The target is a response regulatory domain-containing protein from unclassified Acidobacteriota, possibly just one domain of it: MNTFDSAGPSKRPVALLVEDHADTRQMYAEFLSFAYDVVEAGDGAQALALARERRPDVLITDLSLPVIDGFELVERVRKDPGLAGIAIICLSGYGGHQHDERAREAGCDRILQKPCTPDTLADVAAELLRERAGEA

The starting design is a 65-residue minibinder: QLSKEEIREIKRAFFEILIKEWKLILEAYEEAIAQGEDIEEAKERFYQQLKALFQKYREFVRALQ

Backbone model:
């Protein structure tokens, strides 16, 4: 197994977590912080600004967000050449799969149905980042 | 005085316990829906239980420091 400076002691992959429900966002962020440098956003406009500023390795976003919704956020990230390669996990609301095709068309790599546990979220993120590292 | 690494390990161990409780709360929500409970009532109870669970975590972390 190769070891590179990107996995050094003080350097972790950056996860941008976008969720407007503060308690849920804090719980996910705390669990992810065991393996990631977590950047939090409470709405789509803040998320887009932070995506441009921080260039995260993975974007984890609720599809239902205020200001700019998650579909538009993902579309804008995919249209930005500097961000288009970011791994994207989308959290779909309760009540089924009506928006899955739209989410995939916007550019989500994975769609998780809410409610989901933070360990499931972390496992999916790790899988996507392994795939991304294999493509590079 | 605990090291940063020891605190991190303790927090992770406690959070793993909380994840098990989260899964039980989720299973109870899914069972309630399957038994025909009103969706909005089941969602409200789910969120209140999850909020209480996360408050336990925050209190635990505060006591560590």
């Amino acid at each position: 197994m190769n070891t590179f400076d990107s996995a050094g002691p003080s350097k972790r992959p950056v996860a941008l977590l976008v969720e407007d429900h503060a308690d849920t966002r804090q719980m996910y962020a705390e669990f992810l912080s065991f393996a990631y440098d977590v950047v939090e956003a409470g709405d789509g406009a803040q998320a887009l600004a932070l995506a441009r500023e921080r260039r995260p390795d993975v974007l984890i976003t609720d599809l239902s967000l205020p200001v700019i919704d998650g579909f538009e956020l993902v579309e804008r990230v995919r249209k930005d050449p500097g961000l288009a390669g970011i791994a994207i996990i989308c959290l779909s609301g309760y009540g089924g799969h009506q928006h899955d095709e739209r989410a995939r068309e916007a550019g989500c790599d994975r769609i998780l149905q809410k409610p989901c546990t933070p360990d499931t979220l972390a496992d999916v993120a790790a899988e996507l980042l392994r795939e991304r590292a294999g493509e590079a | 005085q605990l090291s940063k690494e020891e605190i991190r390990e303790i927090k992770r161990a406690f959070f793993e316990i909380l994840i098990k409780e989260w899964k039980l709360i989720l299973e109870a929500y899914e069972e309630a829906i399957a038994q025909g409970e009103d969706i909005e009532e089941a969602k409200e109870r789910f969120y209140q239980q999850l909020k209480a669970l996360f408050q336990k975590y925050r209190e635990f972390v505060r006591a560590l420091q």

Two binder helices lie across the site. The target offers greasy side chains (Met27, Phe31, Phe34, Pro115, Pro118), polar ones (Thr24, Gln26, Tyr94, Thr117) and acids (Asp23, Glu30, Asp119). All structures and outcomes here are model predictions, plausible but untested.

Each mutant is compared with the reference, the best design so far. Mutated residues are always the binder's.

## Mutant 1

Q: Lys23 touches target Thr117 and forms a salt bridge with Asp119, while Phe46 rests on target Pro115. What do Lys23→His and Phe46→Ile do?

A: They are predicted to impair binding, and the model cannot place the binder confidently. Histidine, shorter and mostly neutral, probably replaces lysine poorly beside an acid.

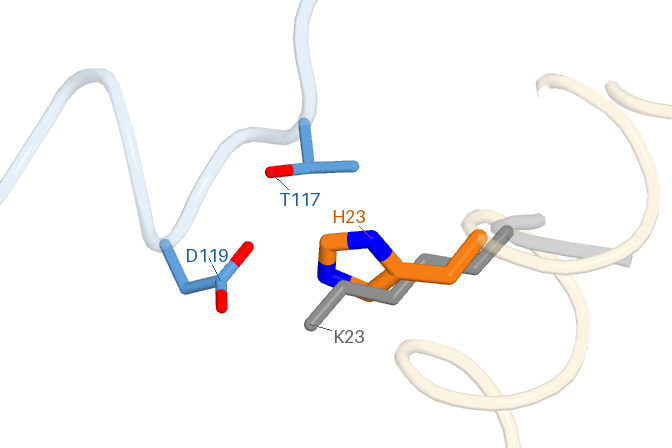
Lys23→His near Thr117 and Asp119, with the old side chain gray, the new one orange and target residues blue. Throughout, dashed lines are the polar contacts of just the one model drawn; only those that persist from model to model count as bonds in the text.

## Mutant 2

Q: Ile19 sits against target Phe31, Pro118 and Asp119, and Tyr47 hydrogen-bonds to target Tyr94. How do Ile19→Val and Tyr47→Trp fare?

A: Predicted binding is much weaker, with no reliable pose. Valine may leave a gap, or tryptophan may be too bulky.

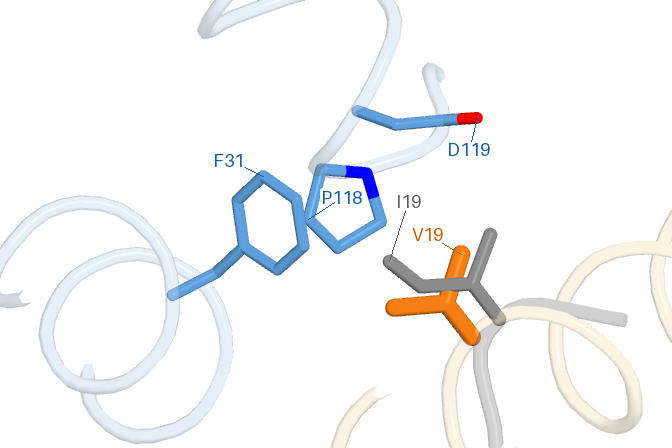
Ile19→Val near target Phe31, Pro118 and Asp119.

## Mutant 3

Q: What about Ile19→Trp, at that same spot by target Phe31, with Phe54→Gly, where the ring lies on target Gln26 and Met27?

A: The mutant is inferior by the score. The binder docks differently, with Trp19 on target Thr24 and Met27, and Gly54 just grazing Thr117 and Asp119. Moving so much bulk probably spoils the original fit.

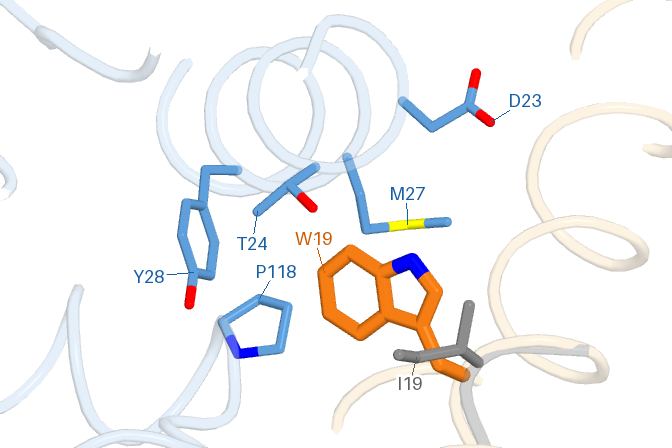
Ile19→Trp near target Thr24 and Met27, with the old binder overlaid on the new pose.

## Mutant 4

Q: Phe15 nestles among target Met27, Glu30, Phe31 and Phe34. What follows from Phe15→Lys, with Phe54→Leu over target Gln26 and Met27?

A: Predicted binding weakens, and the pose becomes uncertain. Burying lysine's charge in a mostly greasy patch is probably costly, even with Glu30 nearby.

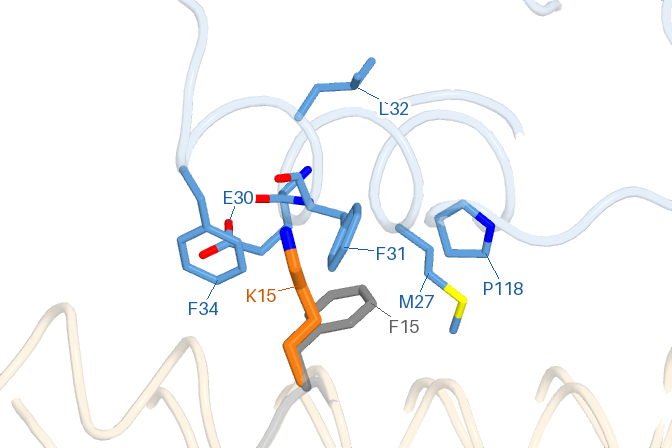
Phe15→Lys near target Met27, Phe31 and Phe34, overlaid on the earlier pose.

## Mutant 5

Q: Ile39 has no lasting target contact, and Leu50 leans on target Met27. What happens with Ile39→Val and Leu50→Glu?

A: The pair is predicted to improve binding and becomes the reference. Glu50 still touches Met27 and hydrogen-bonds to target Thr24, which leucine's side chain cannot do. That is the likelier source of the gain, since Val39 also makes no steady contact. Elsewhere, binder Tyr29 reaches target Pro115, Arg58 bonds to Gln26, and Lys23 leaves Thr117.

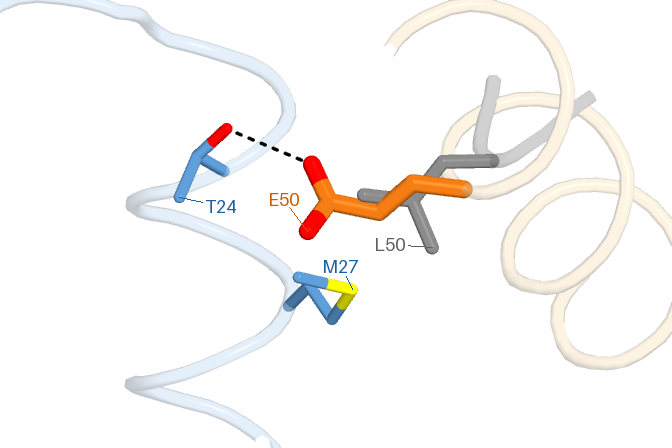
Leu50→Glu near target Thr24 and Met27.

## Mutant 6

Q: Phe15 now also touches target Pro118, and Glu50 bonds to target Thr24. How do Phe15→Tyr and Glu50→Tyr compare?

A: By the score, they are far inferior. Tyr15 retains only target Phe31, and Tyr50 touches Met27 without the Thr24 bond. The greasy patch may have no room for an added hydroxyl.

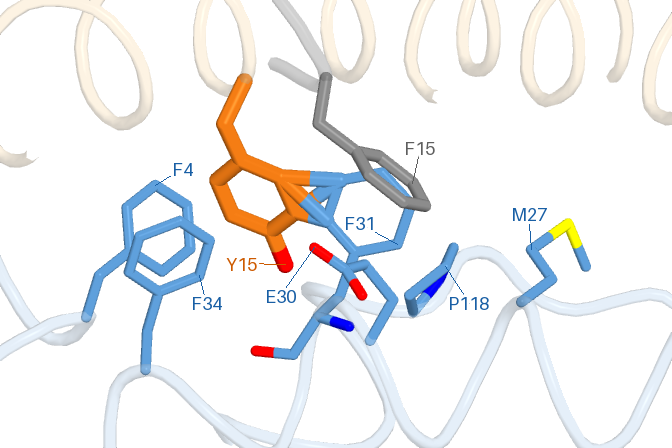
Phe15→Tyr near target Met27, Phe31 and Phe34.

## Mutant 7

Q: Tyr29 lies against target Tyr94 and Pro115, and Tyr47 against target His21 and Tyr94. What do Tyr29→Lys and Tyr47→Glu do?

A: They are predicted to impair binding severely. The binder takes another pose, and neither new residue holds a contact. Flexible charged chains probably cannot replace flat rings packed against other rings.

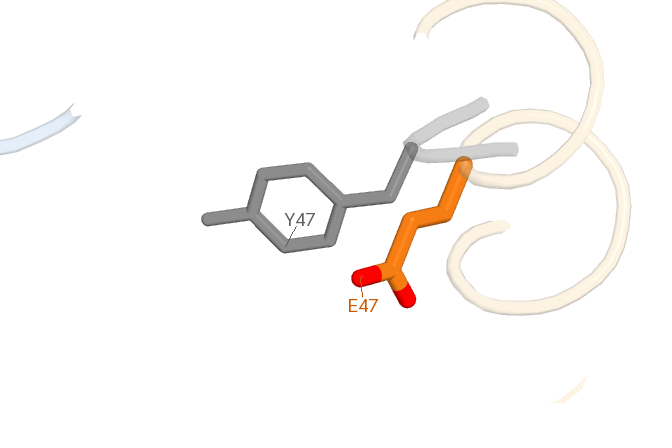
Tyr47→Glu, with the old binder overlaid on the new pose and no target residue close enough to draw.

## Mutant 8

Q: Ile19 touches target Phe31, Pro118 and Asp119, and Arg58 hydrogen-bonds to target Gln26. What comes of Ile19→Val with Arg58→Tyr?

A: Predicted binding is far weaker. Val19 loses Pro118, and Tyr58 merely rests on Gln26. Both mutants carrying Val19 fare very poorly, hinting that isoleucine's extra carbon matters, though neither tests it alone.

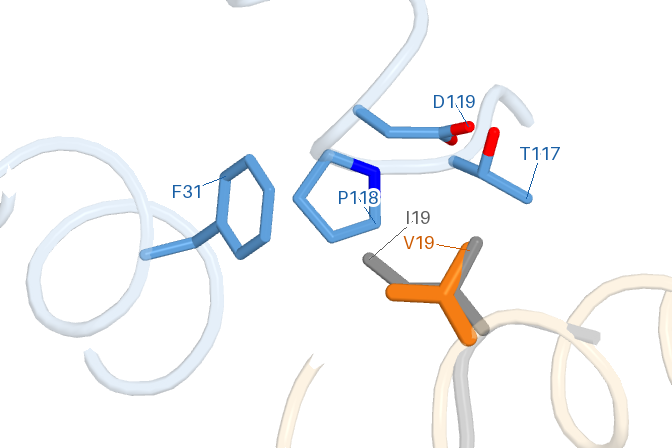
Ile19→Val near target Phe31, Pro118 and Asp119.

## Mutant 9

Q: How about Ile19→Met beside target Phe31 and Pro118, plus Glu50→Asp at the bond to target Thr24?

A: This mutant is greatly inferior by the score, and no trustworthy pose emerges. Aspartate may be too short to reach Thr24, and methionine may fit less snugly than branched isoleucine.

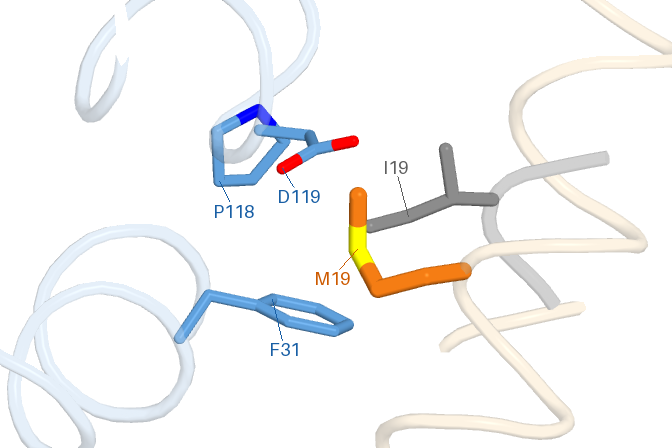
Ile19→Met near target Phe31, Pro118 and Asp119.

## Mutant 10

Q: Phe54 covers target Gln26, Met27 and Glu30, and Arg58 bonds to Gln26. What is the effect of Phe54→Glu and Arg58→Thr?

A: Binding is predicted to be badly impaired, and the model settles on no pose. Adding an acid and removing a base near target Asp23 and Glu30 probably creates repulsion.

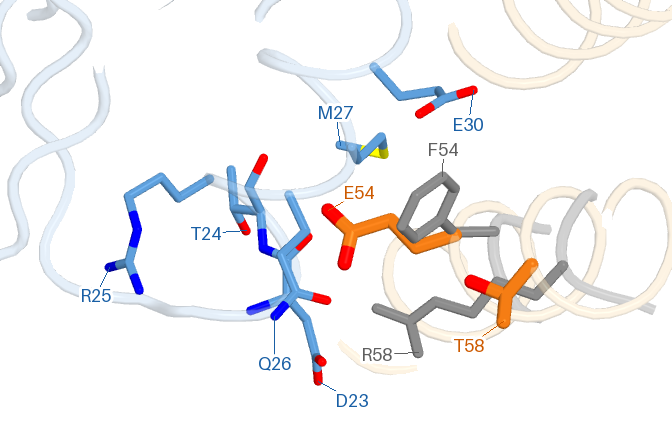
Phe54→Glu and Arg58→Thr near target Asp23, Gln26 and Glu30, overlaid on the earlier pose.

## Mutant 11

Q: Tyr57 packs against target Glu30 and hydrogen-bonds to it. What does Tyr57→Arg do alongside Ile19→Met, by target Phe31 and Pro118?

A: Predicted binding is much weaker. Met19 keeps isoleucine's partners, and Arg57 gains a salt bridge with Glu30 and a bond to target Gln26. But the binder shifts, pulling Glu50 off target Thr24 and Met27, and Lys11 off Phe34. The new salt bridge apparently cannot repay those losses.

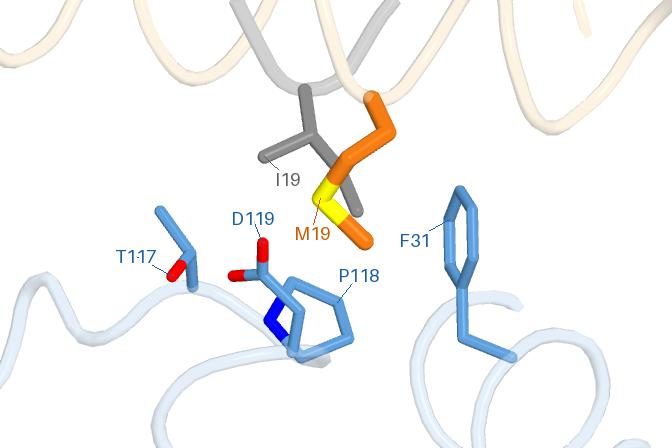
Ile19→Met near target Phe31, Pro118 and Asp119.

## Mutant 12

Q: Phe15 fills the patch around target Phe31, and Tyr47 touches target His21 and Tyr94. How do Phe15→Ile and Tyr47→Asn fare?

A: The result is far inferior by the score. Ile15 reaches only Phe31, Asn47 loses steady contact, and the shifted binder gives up Glu50's bond to target Thr24. These smaller side chains probably cannot span the same surfaces.

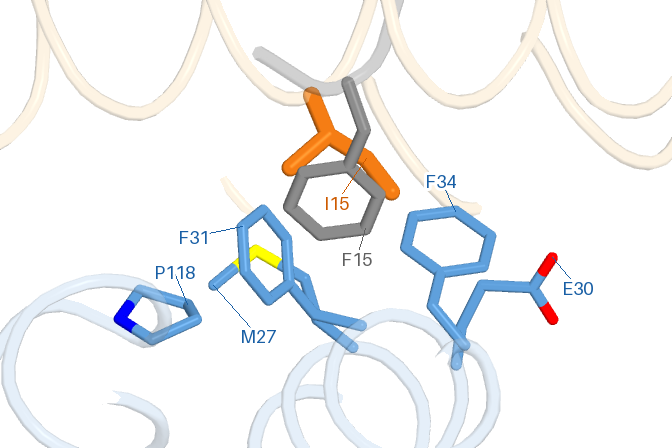
Phe15→Ile near target Met27, Phe31 and Phe34.

## Mutant 13

Q: Lys23 pairs with target Asp119, and Tyr29 rests on target Tyr94 and Pro115. What follows from Lys23→Arg and Tyr29→Gln?

A: Predicted binding is weaker. Arg23 keeps the salt bridge and adds target Thr117, while Gln29 hydrogen-bonds to Tyr94. However, positions 29 and 46 both leave Pro115, and Trp22 leaves Thr117, so lost packing is a plausible cause.

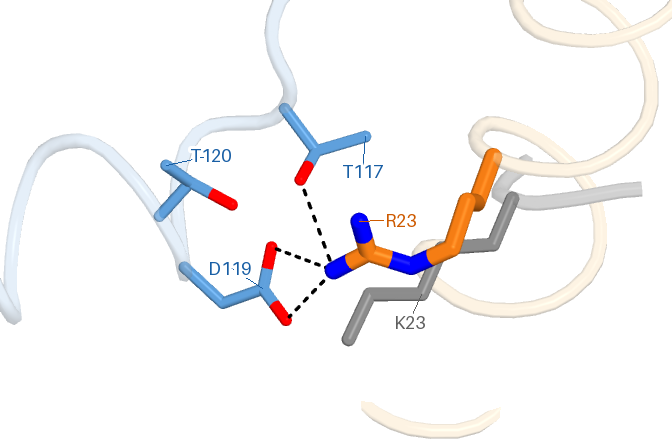
Lys23→Arg near target Thr117 and Asp119.

## Mutant 14

Q: Phe46 touches target Pro115, and Phe54 touches target Gln26, Met27 and Glu30. What happens with Phe46→Asn and Phe54→Ile?

A: They are predicted to impair binding. Asn46 trades Pro115 for a bond to target Tyr94, Ile54 sits on Asp23, Thr24 and Met27, and Glu50's bond to Thr24 breaks. Again, a Tyr94 bond seems insufficient compensation.

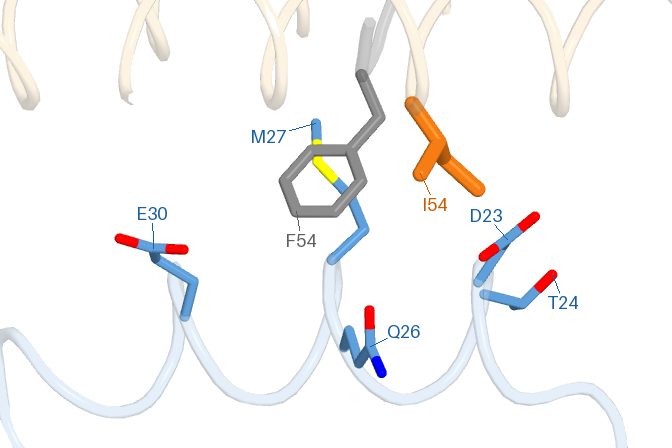
Phe54→Ile near target Asp23, Thr24 and Met27.

## Mutant 15

Q: Glu50 bonds to target Thr24, and Phe54 lies over target Gln26, Met27 and Glu30. What do Glu50→Leu and Phe54→Tyr do?

A: By the score, the mutant is inferior. Tyr54 keeps the same partners without adding a bond, while Leu50 touches only Met27. This reverses part of mutant 5 and supports a role for the Thr24 bond, although Ile19 also loses target Pro118 and Arg58 its Gln26 bond.

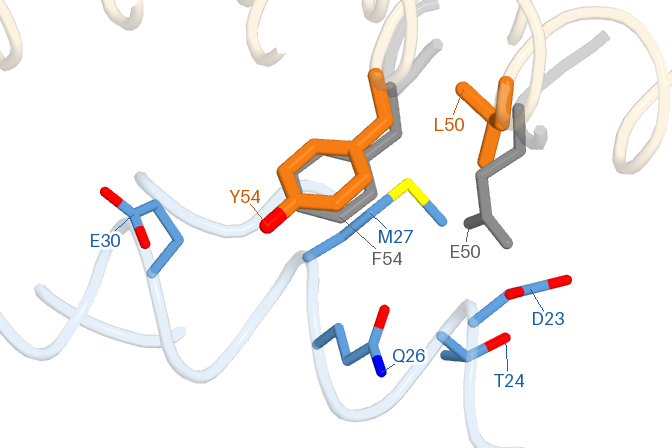
Phe54→Tyr and Glu50→Leu near target Thr24, Gln26 and Met27.

## Mutant 16

Q: Phe46 rests on target Pro115, and Tyr57 bonds to target Glu30. What about Phe46→Gln with Tyr57→Phe?

A: Predicted binding weakens sharply. Gln46 holds no contact, and Phe57, lacking the hydroxyl, moves to target Met27. The binder slides and Glu50 loses its Thr24 bond, suggesting that one or both original residues help fix the pose.

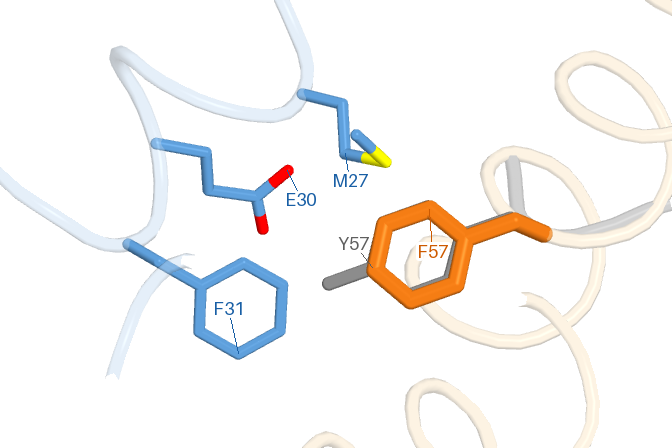
Tyr57→Phe near target Met27 and Glu30, with the old binder overlaid on the new pose.

## Mutant 17

Q: Trp22 touches target Met27, Thr117 and Pro118, and Phe54 covers target Gln26, Met27 and Glu30. How do Trp22→Tyr and Phe54→His fare?

A: The mutant is far superior by the score and becomes the reference. Tyr22 keeps tryptophan's partners. His54 still packs against Gln26 and Met27, and now hydrogen-bonds to target Asp23 and Gln26, while Arg58 gives up its Gln26 bond and Glu50 leaves Met27 to pack against Thr24. A small ring with polar nitrogens probably suits this half-polar spot, though Tyr22 may share the credit.

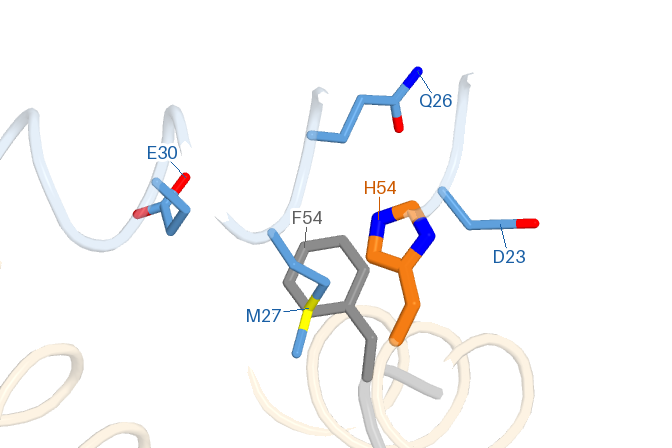
Phe54→His near target Asp23, Gln26 and Met27.

## Mutant 18

Q: Phe15 spans the greasy patch around target Phe31, which Glu16 also touches. What comes of Phe15→Met and Glu16→Pro?

A: The pair is predicted to impair binding. Met15 keeps only target Phe31 and Phe34, Pro16 has no steady contact, and His54 loses its Gln26 bond. A new salt bridge from Lys11 to target Glu30 does not make up the difference. Methionine probably covers the patch less well, and proline tends to disrupt helices.

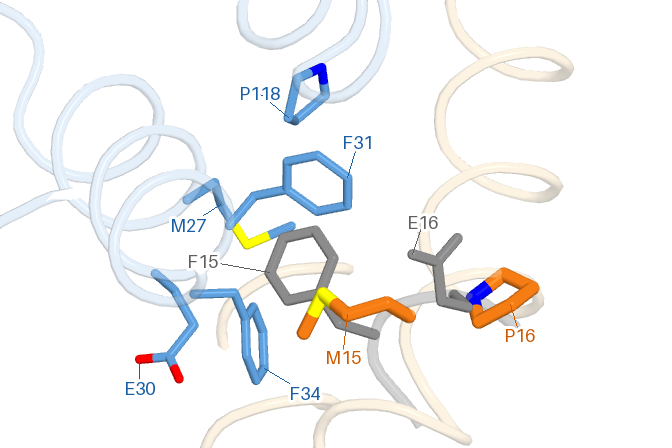
Phe15→Met and Glu16→Pro near target Phe31 and Phe34.

## Mutant 19

Q: Binder Arg12 lies on target Phe34, and His54 bonds to target Asp23 and Gln26. What do Arg12→Leu and His54→Phe do?

A: Predicted binding is far weaker. Leu12 still touches Phe34, while Phe54 packs as before but cannot make histidine's bonds. This points to His54 as important in mutant 17, though Leu12 could contribute to the drop.

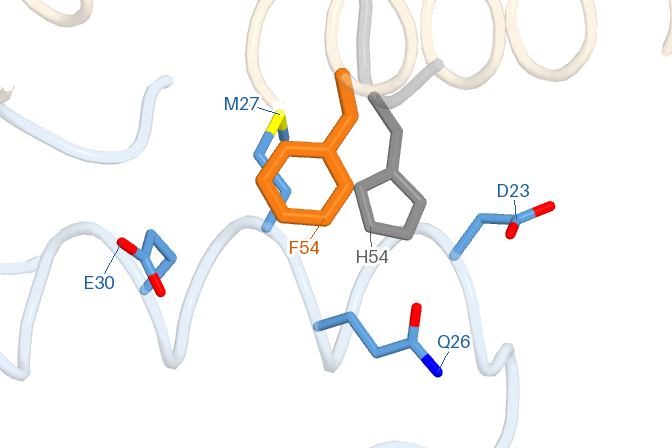
His54→Phe near target Asp23, Gln26 and Met27.

## The final design

Mutant 17 is the best overall, carrying Trp22→Tyr, Ile39→Val, Leu50→Glu and Phe54→His. It is far superior to the start by the score, and its interface is modelled with confidence.

Final sequence: QLSKEEIREIKRAFFEILIKEYKLILEAYEEAIAQGEDVEEAKERFYQQEKALHQKYREFVRALQ

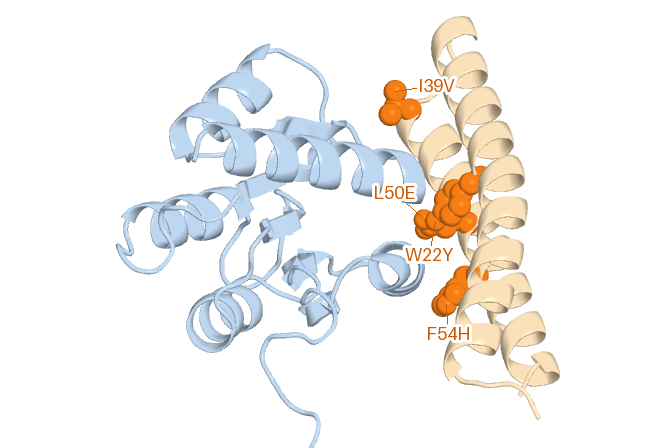
The final complex, with the target pale blue, the binder pale orange and side chains that differ from the start as orange spheres.

## What this target wants

Mutations came in pairs, so each position's role is an inference. On the binder's first helix, the predictions favor close greasy packing: Phe15 among target Met27, Phe31 and Phe34, Ile19 against Phe31 and Pro118, and an aromatic ring at 22. A positive charge at 23 pairs with target Asp119. Rings at 29, 46 and 47 cover target Pro115 and His21.

On the second helix, the predictions favor side chains that both pack and hydrogen-bond: Glu50 to target Thr24, His54 to Asp23 and Gln26, and Tyr57 to Glu30.

They disfavor changing the shape of Phe15 or Ile19, replacing the rings at 29, 46 and 47 with polar chains, putting an acid at 54 or proline in the first helix, and gaining a polar contact at the cost of shifting the whole binder.